# Nanobody swaps against a DinB-like protein from Bacteroidota

An arginine on one of the target's helices faces two neighbouring aspartates of the starting nanobody. The target is a DinB-like domain-containing protein from Bacteroidota. All structures and binding outcomes here come from computation, not measurement.

Target sequence: MQNSINKIRQVRLFILRQLDGLSNEQLNRIPEGFNNNIIWNIAHLICAGQGLSYLRSGLPATVDQKYIVPFRTGTKPEGIIADAETDTIKELFINSIDDMERDYNNSIFQQQTYTPSEGIQKGYGITLSNIDDALDFLLYHEGLHSGQILALKRLVV

Starting nanobody: QVQLQESGGGLVQAGGSLRLSCVASGRTSSGDERVWFRQAPGKERKFVAAIDDAVTLYAESVKGRFTISRDNAKNTVHLQMNSLKPEDTAVYYCHSFILYLQRHYWGKGTQVTVSS

This is the structural model for those sequences.
Amino acid sequence: MQNSINKIRQVRLFILRQLDGLSNEQLNRIPEGFNNNIIWNIAHLICAGQGLSYLRSGLPATVDQKYIVPFRTGTKPEGIIADAETDTIKELFINSIDDMERDYNNSIFQQQTYTPSEGIQKGYGITLSNIDDALDFLLYHEGLHSGQILALKRLVV
Amino acid sequence: QVQLQESGGGLVQAGGSLRLSCVASGRTSSGDERVWFRQAPGKERKFVAAIDDAVTLYAESVKGRFTISRDNAKNTVHLQMNSLKPEDTAVYYCHSFILYLQRHYWGKGTQVTVSS
């Protein structure tokens, strides 16, 4: 179970390497046939990680709400994210996993009542009953959006 | 198909309270996110608060004054608005994104007017 956070970190590092050489315009571009872009998917992973770990454990998020609210499931880009903000999002992408690992290793999540997501239960038939179940699901979710990012990258280069 | 109906708007003096309701009909579940947005005359629609089955989120401008809640038995989401200010004057819209349908649904809105 603890190994899942390290795997999530490694997947995020892999994702960041895929962004090497992309301009801010490419990160923000919405290719024909798509409803979002590379930077939305990065921020969405931050949002989902915070939601399924901290928020479902009854804990406050460790990132500012401006990196959660616009990137919730079902949202789409509403404008161009400036260079300074895309840089911040890339930093939070790793820093938020470091925070999660610290708090997991200090048993912060394990002391809380965890509230399973009904949306995931209904959509996948999977019940996430605790932080460990959530981390396993998050690893899958990182893979889902990694695939989306790789597809988007091919359309912007 | 999902339909959303807002109610509870009206005229109130600054410092007062209102309770908005958003009733969903059709194929819905408690896991579906419900969101309140508001739109002041001549302004862009702004996020106010969101709730899914357990998680709530609030715009910074309403934290501590507004409370979102849900009554799953009635498929209803409420927005309790306390300590109202003239700047809270807007049409309030209920929104839902239904994940398994991949669809967005909007209510027609309810007017809230806060007089000084």
């Amino acid at each position: 179970m603890q190994n899942s956070i390290n795997k999530i970190r490694q997947v995020r590092l892999f994702i960041l390497r895929q962004l090497d050489g992309l301009s801010n315009e490419q990160l923000n571009r919405i290719p024909e046939g798509f409803n979002n872009n590379i930077i939305w998917n990065i921020a969405h992973l931050i949002c989902a990680g915070q939601g399924l770990s901290y928020l479902r454990s009854g804990l406050p998020a460790t990132v500012d709400q401006k990196y959660i609210v616009p990137f919730r499931t079902g949202t789409k880009p509403e404008g161009i994210i400036a260079d300074a903000e895309t840089d911040t999002i890339k930093e939070l992408f790793i820093n938020s996993i470091d925070d999660m690992e610290r708090d997991y290793n200090n048993s912060i999540f394990q002391q809380q009542t965890y509230t399973p997501s009904e949306g995931i239960q209904k959509g996948y038939g999977i019940t996430l009953s605790n932080i460990d179940d959530a981390l396993d699901f998050l690893l899958y979710h990182e893979g889902l959006h990694s695939g989306q990012i790789l597809a988007l990258k091919r359309l912007v280069v | 198909q999902v339909q959303l109906q807002e109610s509870g708007g009206g005229l109130v003096q600054a410092g007062g309270s209102l309770r908005l309701s958003c009733v969903a009909s059709g194929r819905t579940s408690s896991g579906d996110e419900r969101v309140w947005f508001r739109q002041a005359p001549g302004k862009e629609r702004k996020f106010v608060a969101a709730i899914d089955d357990a998680v709530t989120l609030y715009a910074e401008s309403v934290k501590g004054r507004f409370t979102i809640s849900r009554d799953n038995a009635k498929n209803t989401v409420h927005l309790q608005m306390n300590s109202l200010k003239p700047e809270d004057t807007a049409v309030y819209y209920c929104h839902s994104f239904i994940l398994y349908l991949q669809r967005h649904y909007w209510g027609k809105g309810t007017q809230v007017t806060v007089s000084s």

Numbering runs sequentially along each chain, not by an antibody scheme. The arginine is target R56, salt-bridged to binder D52 and D53 in CDR2. In CDR1, binder E33 pairs with target R72, while binder S30 and G31 hydrogen-bond to target E118. CDR3 rests against target T73, G74 and K122. Each variant is built on and compared with the template, the best design so far.

## D52L+L57F+Y100V

This variant is far inferior by the score. Leucine cannot keep binder D52's salt bridge to target R56, phenylalanine adds bulk where binder L57 meets target I68, V69 and R72, and valine shortens the reach toward target K122. No reliable pose emerges, and the blame cannot be divided.

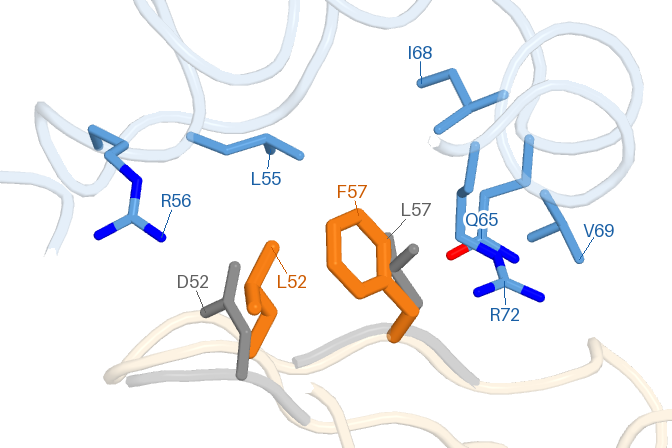
L57F and D52L on the earlier pose near target R56, I68, V69 and R72, with old side chains gray, new ones orange and target residues blue. These views use one predicted model apiece and draw its polar contacts as dashes; some don't hold up in repeat predictions, and the text doesn't count them.

## D53Y

Predicted affinity falls steeply with D53Y alone. The aspartate pairs with target R56 and hydrogen-bonds to the backbone of target E118, despite their like charges. With tyrosine the pose becomes uncertain, suggesting a need for charge, small size or both.

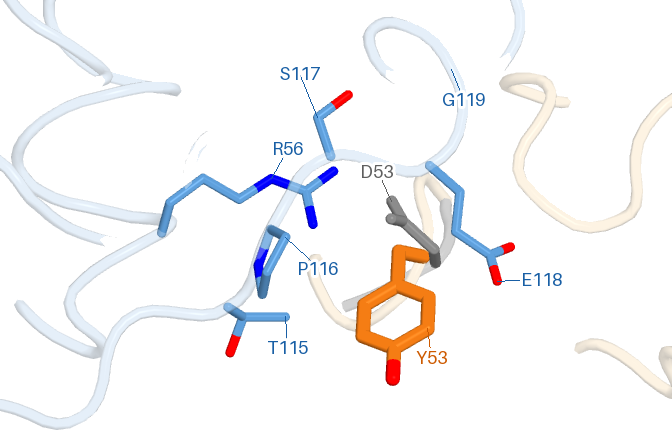
D53Y beside target R56 and T115 through G119.

## Y58L+L99W

The pair outperforms the template in silico and replaces it. Binder position 58 keeps its hydrogen bond to target Q65, which uses the backbone. In CDR3, L99 only grazes target T73 and G119, whereas W99 lies against both and reaches G123 and Y124. The broad indole is the likelier source of the gain, though neither swap is isolated.

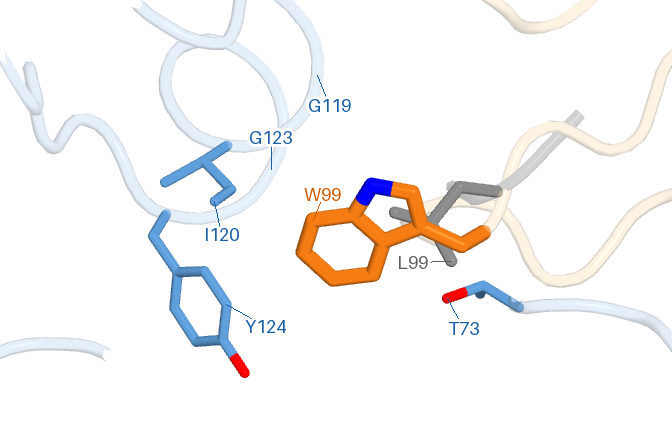
L99W with target T73, G119, I120, G123 and Y124.

## A50I+D52G

A50I+D52G ranks far lower. Binder A50 has no lasting target contact, and glycine at 52 deletes a carboxylate paired with target R56. The nanobody cannot be placed reliably; the lost charge is a plausible cause, but isoleucine's bulk may contribute.

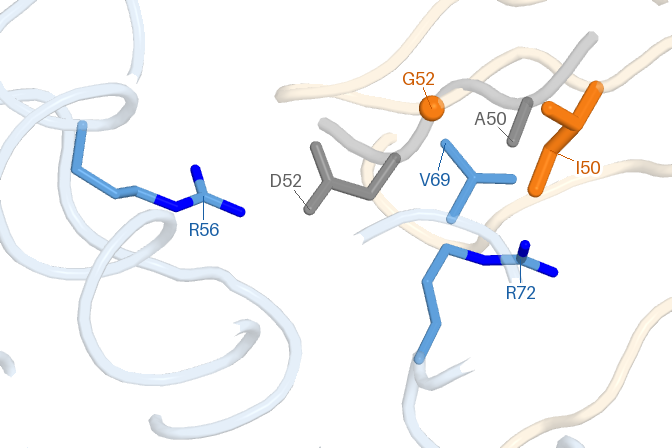
A50I and D52G with target R56, V69 and R72.

## G31Q+D52R

These swaps come out far behind in the prediction, with no dependable pose. Glutamine replaces a glycine whose backbone bonds to target E118. Arginine at binder 52 would face target R56, probably turning attraction into repulsion.

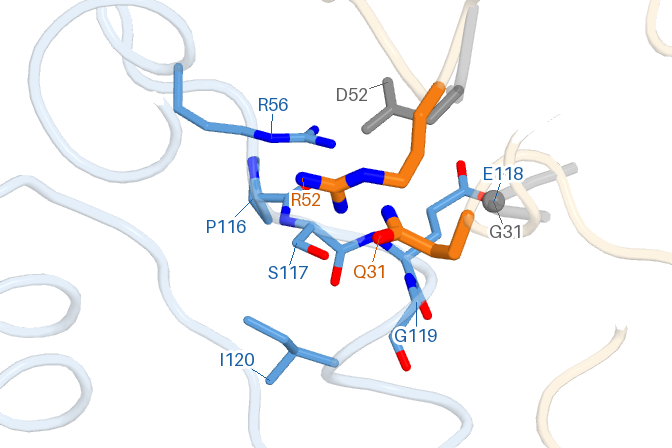
D52R and G31Q on the earlier pose, near target R56 and P116 through I120.

## E33Q+D53Q

With E33Q+D53Q, predicted affinity falls sharply. Both swaps neutralize a salt-bridge partner, of target R72 and R56 respectively. Glutamine can still hydrogen-bond, yet the pose is unresolved, hinting that polarity alone is insufficient at one or both positions.

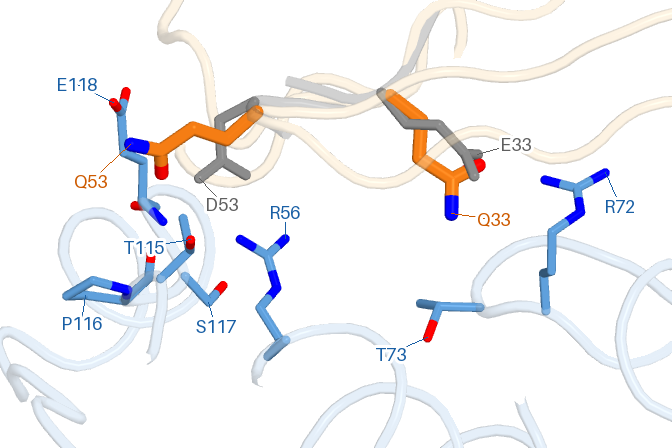
D53Q and E33Q on the earlier pose, near target R56, R72 and E118.

## D52G+V55P+F97G

The triple swap underperforms badly in silico and yields no trustworthy pose. It removes binder D52's charge, constrains CDR2 where binder V55 touches target L55 and R56, and strips the ring lying against target T73 and G74. Any of these could matter.

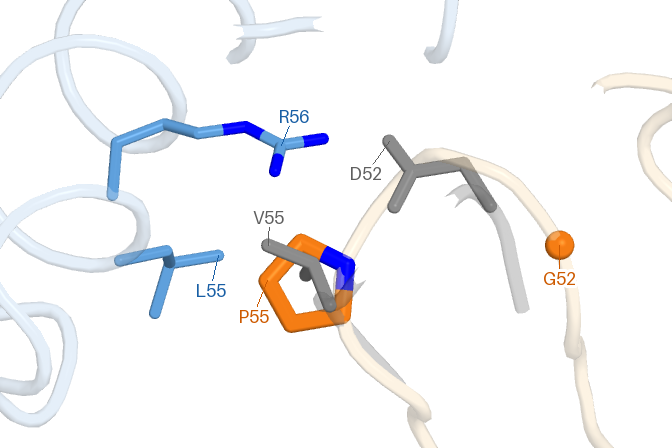
V55P and D52G beside target L55 and R56.

## G31P+A59S+F97L

This combination ranks higher and becomes the template. Binder P31 trades glycine's backbone hydrogen bond for close contact with target E118 and K122, and binder S30 also loses its bond to E118. Binder S59, like alanine, only brushes target Q65, while L97 touches target T73 and G74 more lightly than phenylalanine. Binder W99 gains target I120 and loses G123. Proline may help by stiffening CDR1, but this variant cannot assign credit.

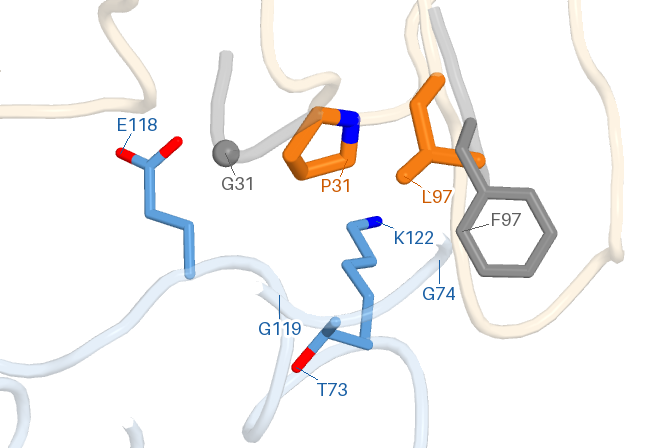
G31P and F97L with target T73, G74, E118, G119 and K122.

## D53Y+L58Y

By the score, D53Y+L58Y is far inferior. Binder Y53 lies against target L55, R56 and T115 and hydrogen-bonds to T115, but the pose shifts. Binder D32 picks up a salt bridge to R56, while binder 58 leaves target Q65 and binder P31 leaves target E118 and K122. The new contacts apparently cannot replace the original arrangement.

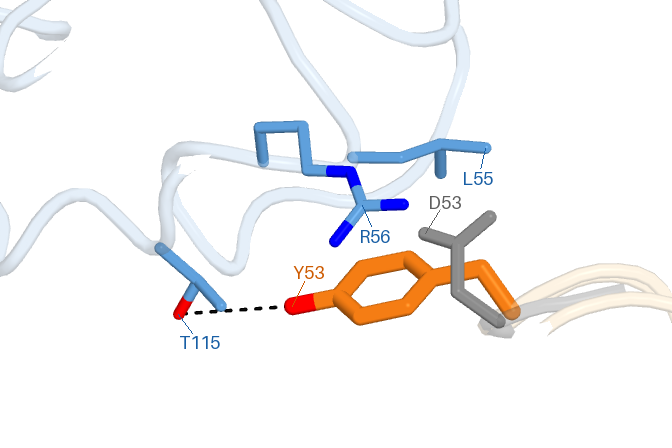
D53Y near target L55, R56 and T115, with the old binder laid onto the new pose.

## P31G+W99D

The prediction puts this variant far behind, without a credible pose. Glycine gives up proline's contacts with target E118 and K122. Aspartate puts a small, charged group where the indole covers target T73, G119, I120 and Y124, a probable mismatch for this largely nonpolar patch.

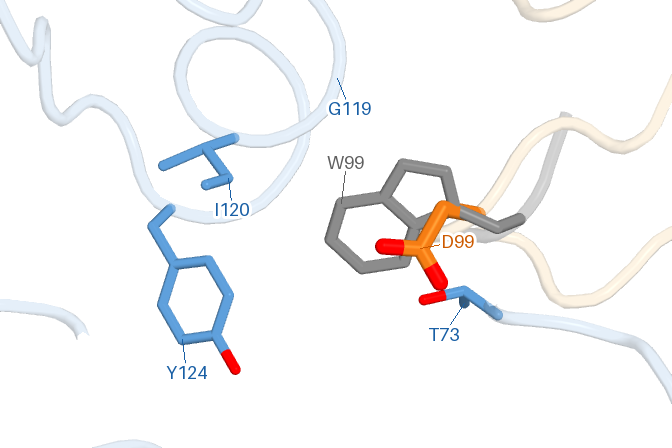
W99D with target T73, G119, I120 and Y124.

## V35P

V35P ranks much lower. Valine scarcely reaches target R72 and proline makes no persistent contact. Elsewhere, binder P31 loses target K122, and binder W99 exchanges target I120 for G123. These small changes hardly explain the drop; proline may disturb the strand that follows CDR1.

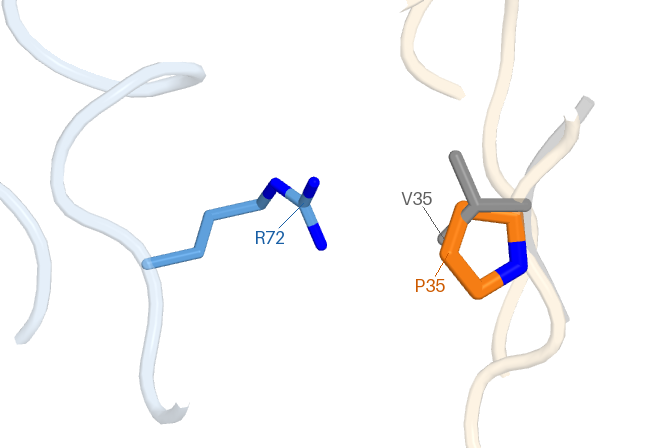
V35P near target R72.

## L58Y+W99S

Predicted affinity falls with this pair. Binder 58 keeps its backbone bond to target Q65, but S99 merely skims target T73 and loses G119, I120 and Y124. Closer contact between binder E33 and target R72 does not compensate, which points to the missing indole.

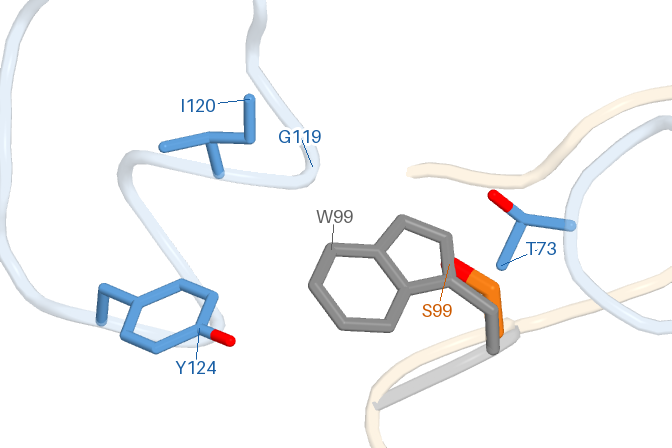
W99S with target T73, G119, I120 and Y124.

## L97Y

L97Y scores about level with the template, which stays. Tyrosine sits more fully against target T73 and G74, binder H104 reaches G74, and binder W99 adds target G123 and a hydrogen bond to the G119 backbone. Meanwhile binder P31, V55 and L57 lose target K122, R56 and R72 respectively, so gains and losses may cancel.

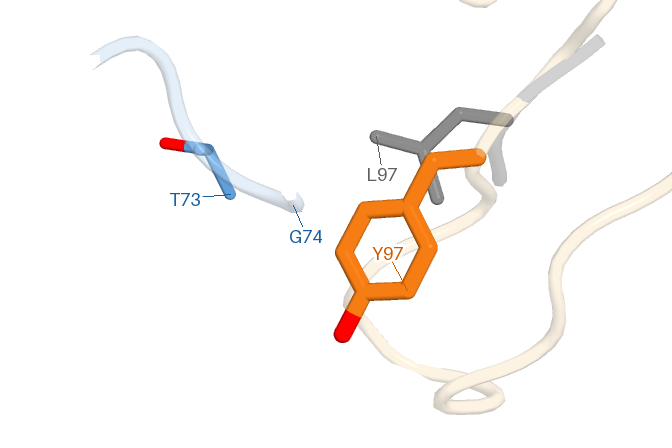
L97Y beside target T73 and G74.

## P31E+E33P+L58Y

In silico, this variant underperforms by a wide margin, and its placement is uncertain. Binder E31 would bring a negative charge near target E118, and P33 cannot pair with target R72. Either seems a likelier cause than the swap at 58.

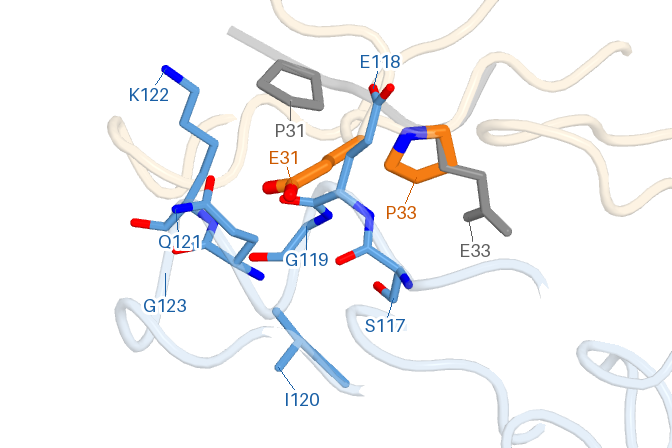
P31E and E33P on the earlier pose, near target S117 through G123.

## P31G

Reverting to glycine alone is inferior by the score. The hydrogen bonds from binder S30 and G31 to target E118 return, while proline's contacts with target E118 and K122 go. This isolates a contribution from proline, whose ring or rigidity appears worth more than those bonds.

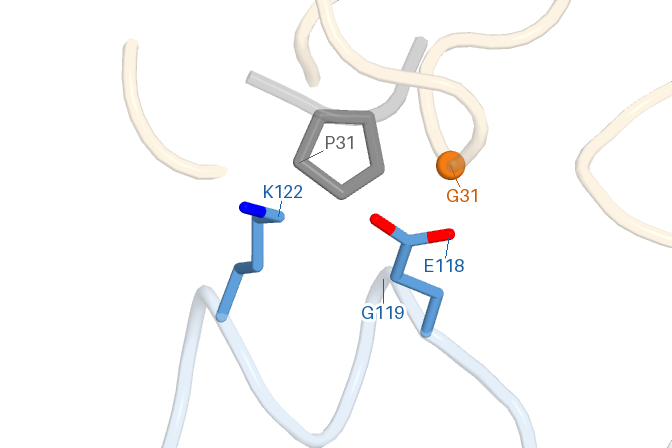
P31G with target E118, G119 and K122.

## L58E

Predicted affinity is essentially unchanged, and L58E is not kept. The backbone bond to target Q65 persists, and the side chain has no close target neighbour, which may explain why a charge is tolerated.

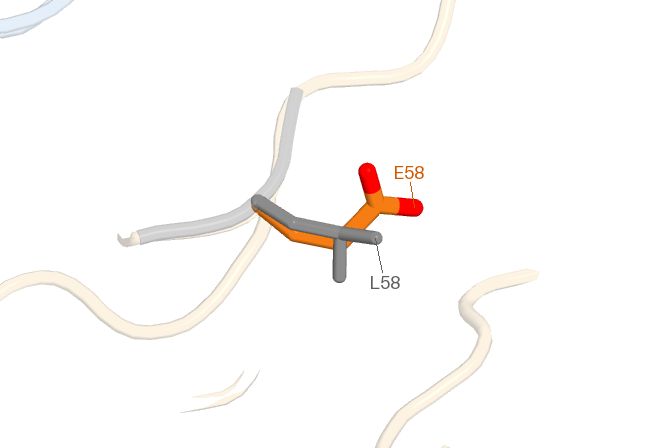
L58E, with no target residue close enough to draw.

## L58Y

On its own, L58Y comes out ahead in the prediction and becomes the template. The backbone bond to target Q65 is unchanged, and binder Y100 gains contact with target G119. The contacts do not explain the improvement well, so the effect may be indirect. It suggests that W99 drove the gain of Y58L+L99W.

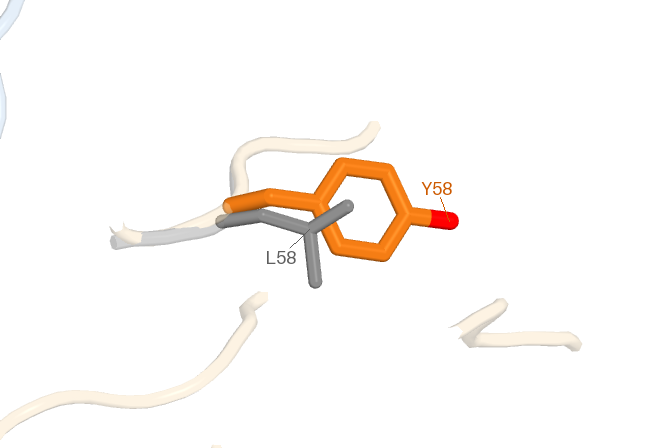
L58Y, with no target residue within drawing range.

## D52G+Y58I+L97F

This variant ranks far lower and has no reliable pose. It removes a salt bridge to target R56, replaces the restored tyrosine and returns phenylalanine beside target T73 and G74. Earlier designs hold their pose with F97 and with varied side chains at 58, making D52G the main suspect.

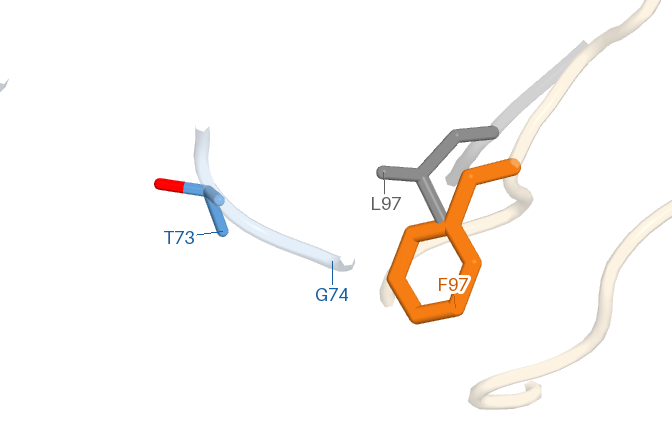
L97F on the earlier pose, beside target T73 and G74.

## The resulting design

The best design is the template made by L58Y alone, which differs from the start by G31P+A59S+F97L+L99W. It ranks far higher than the start, and its modelled interface is confident.

Final nanobody: QVQLQESGGGLVQAGGSLRLSCVASGRTSSPDERVWFRQAPGKERKFVAAIDDAVTLYSESVKGRFTISRDNAKNTVHLQMNSLKPEDTAVYYCHSLIWYLQRHYWGKGTQVTVSS

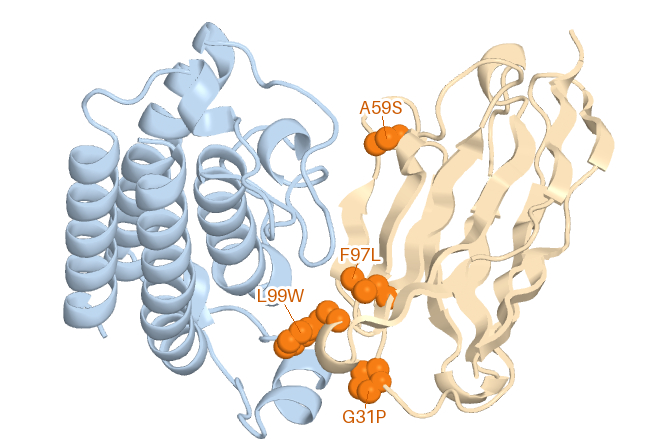
The final complex, with the target pale blue, the binder pale orange and side chains that differ from the start as orange spheres.

## What the target wants

The predictions favor aspartates at binder 52 and 53 facing target R56, and glutamate at 33 facing target R72. Every variant altering one falls far behind, although only D53 is changed alone.

Around these charges, they favor a large aromatic at binder 99 covering target T73, G119, I120 and Y124, and proline at 31 against target E118 and K122. Binder F47, V55 and Y100 add contacts with target V69, L55 and K122 respectively, though their importance is not isolated. Binder 58 bonds through its backbone, with tyrosine preferred to leucine, and 97 accepts leucine or tyrosine.

The predictions argue against neutralizing or reversing the acidic anchors, putting a small polar side chain at 99, and introducing proline at 35.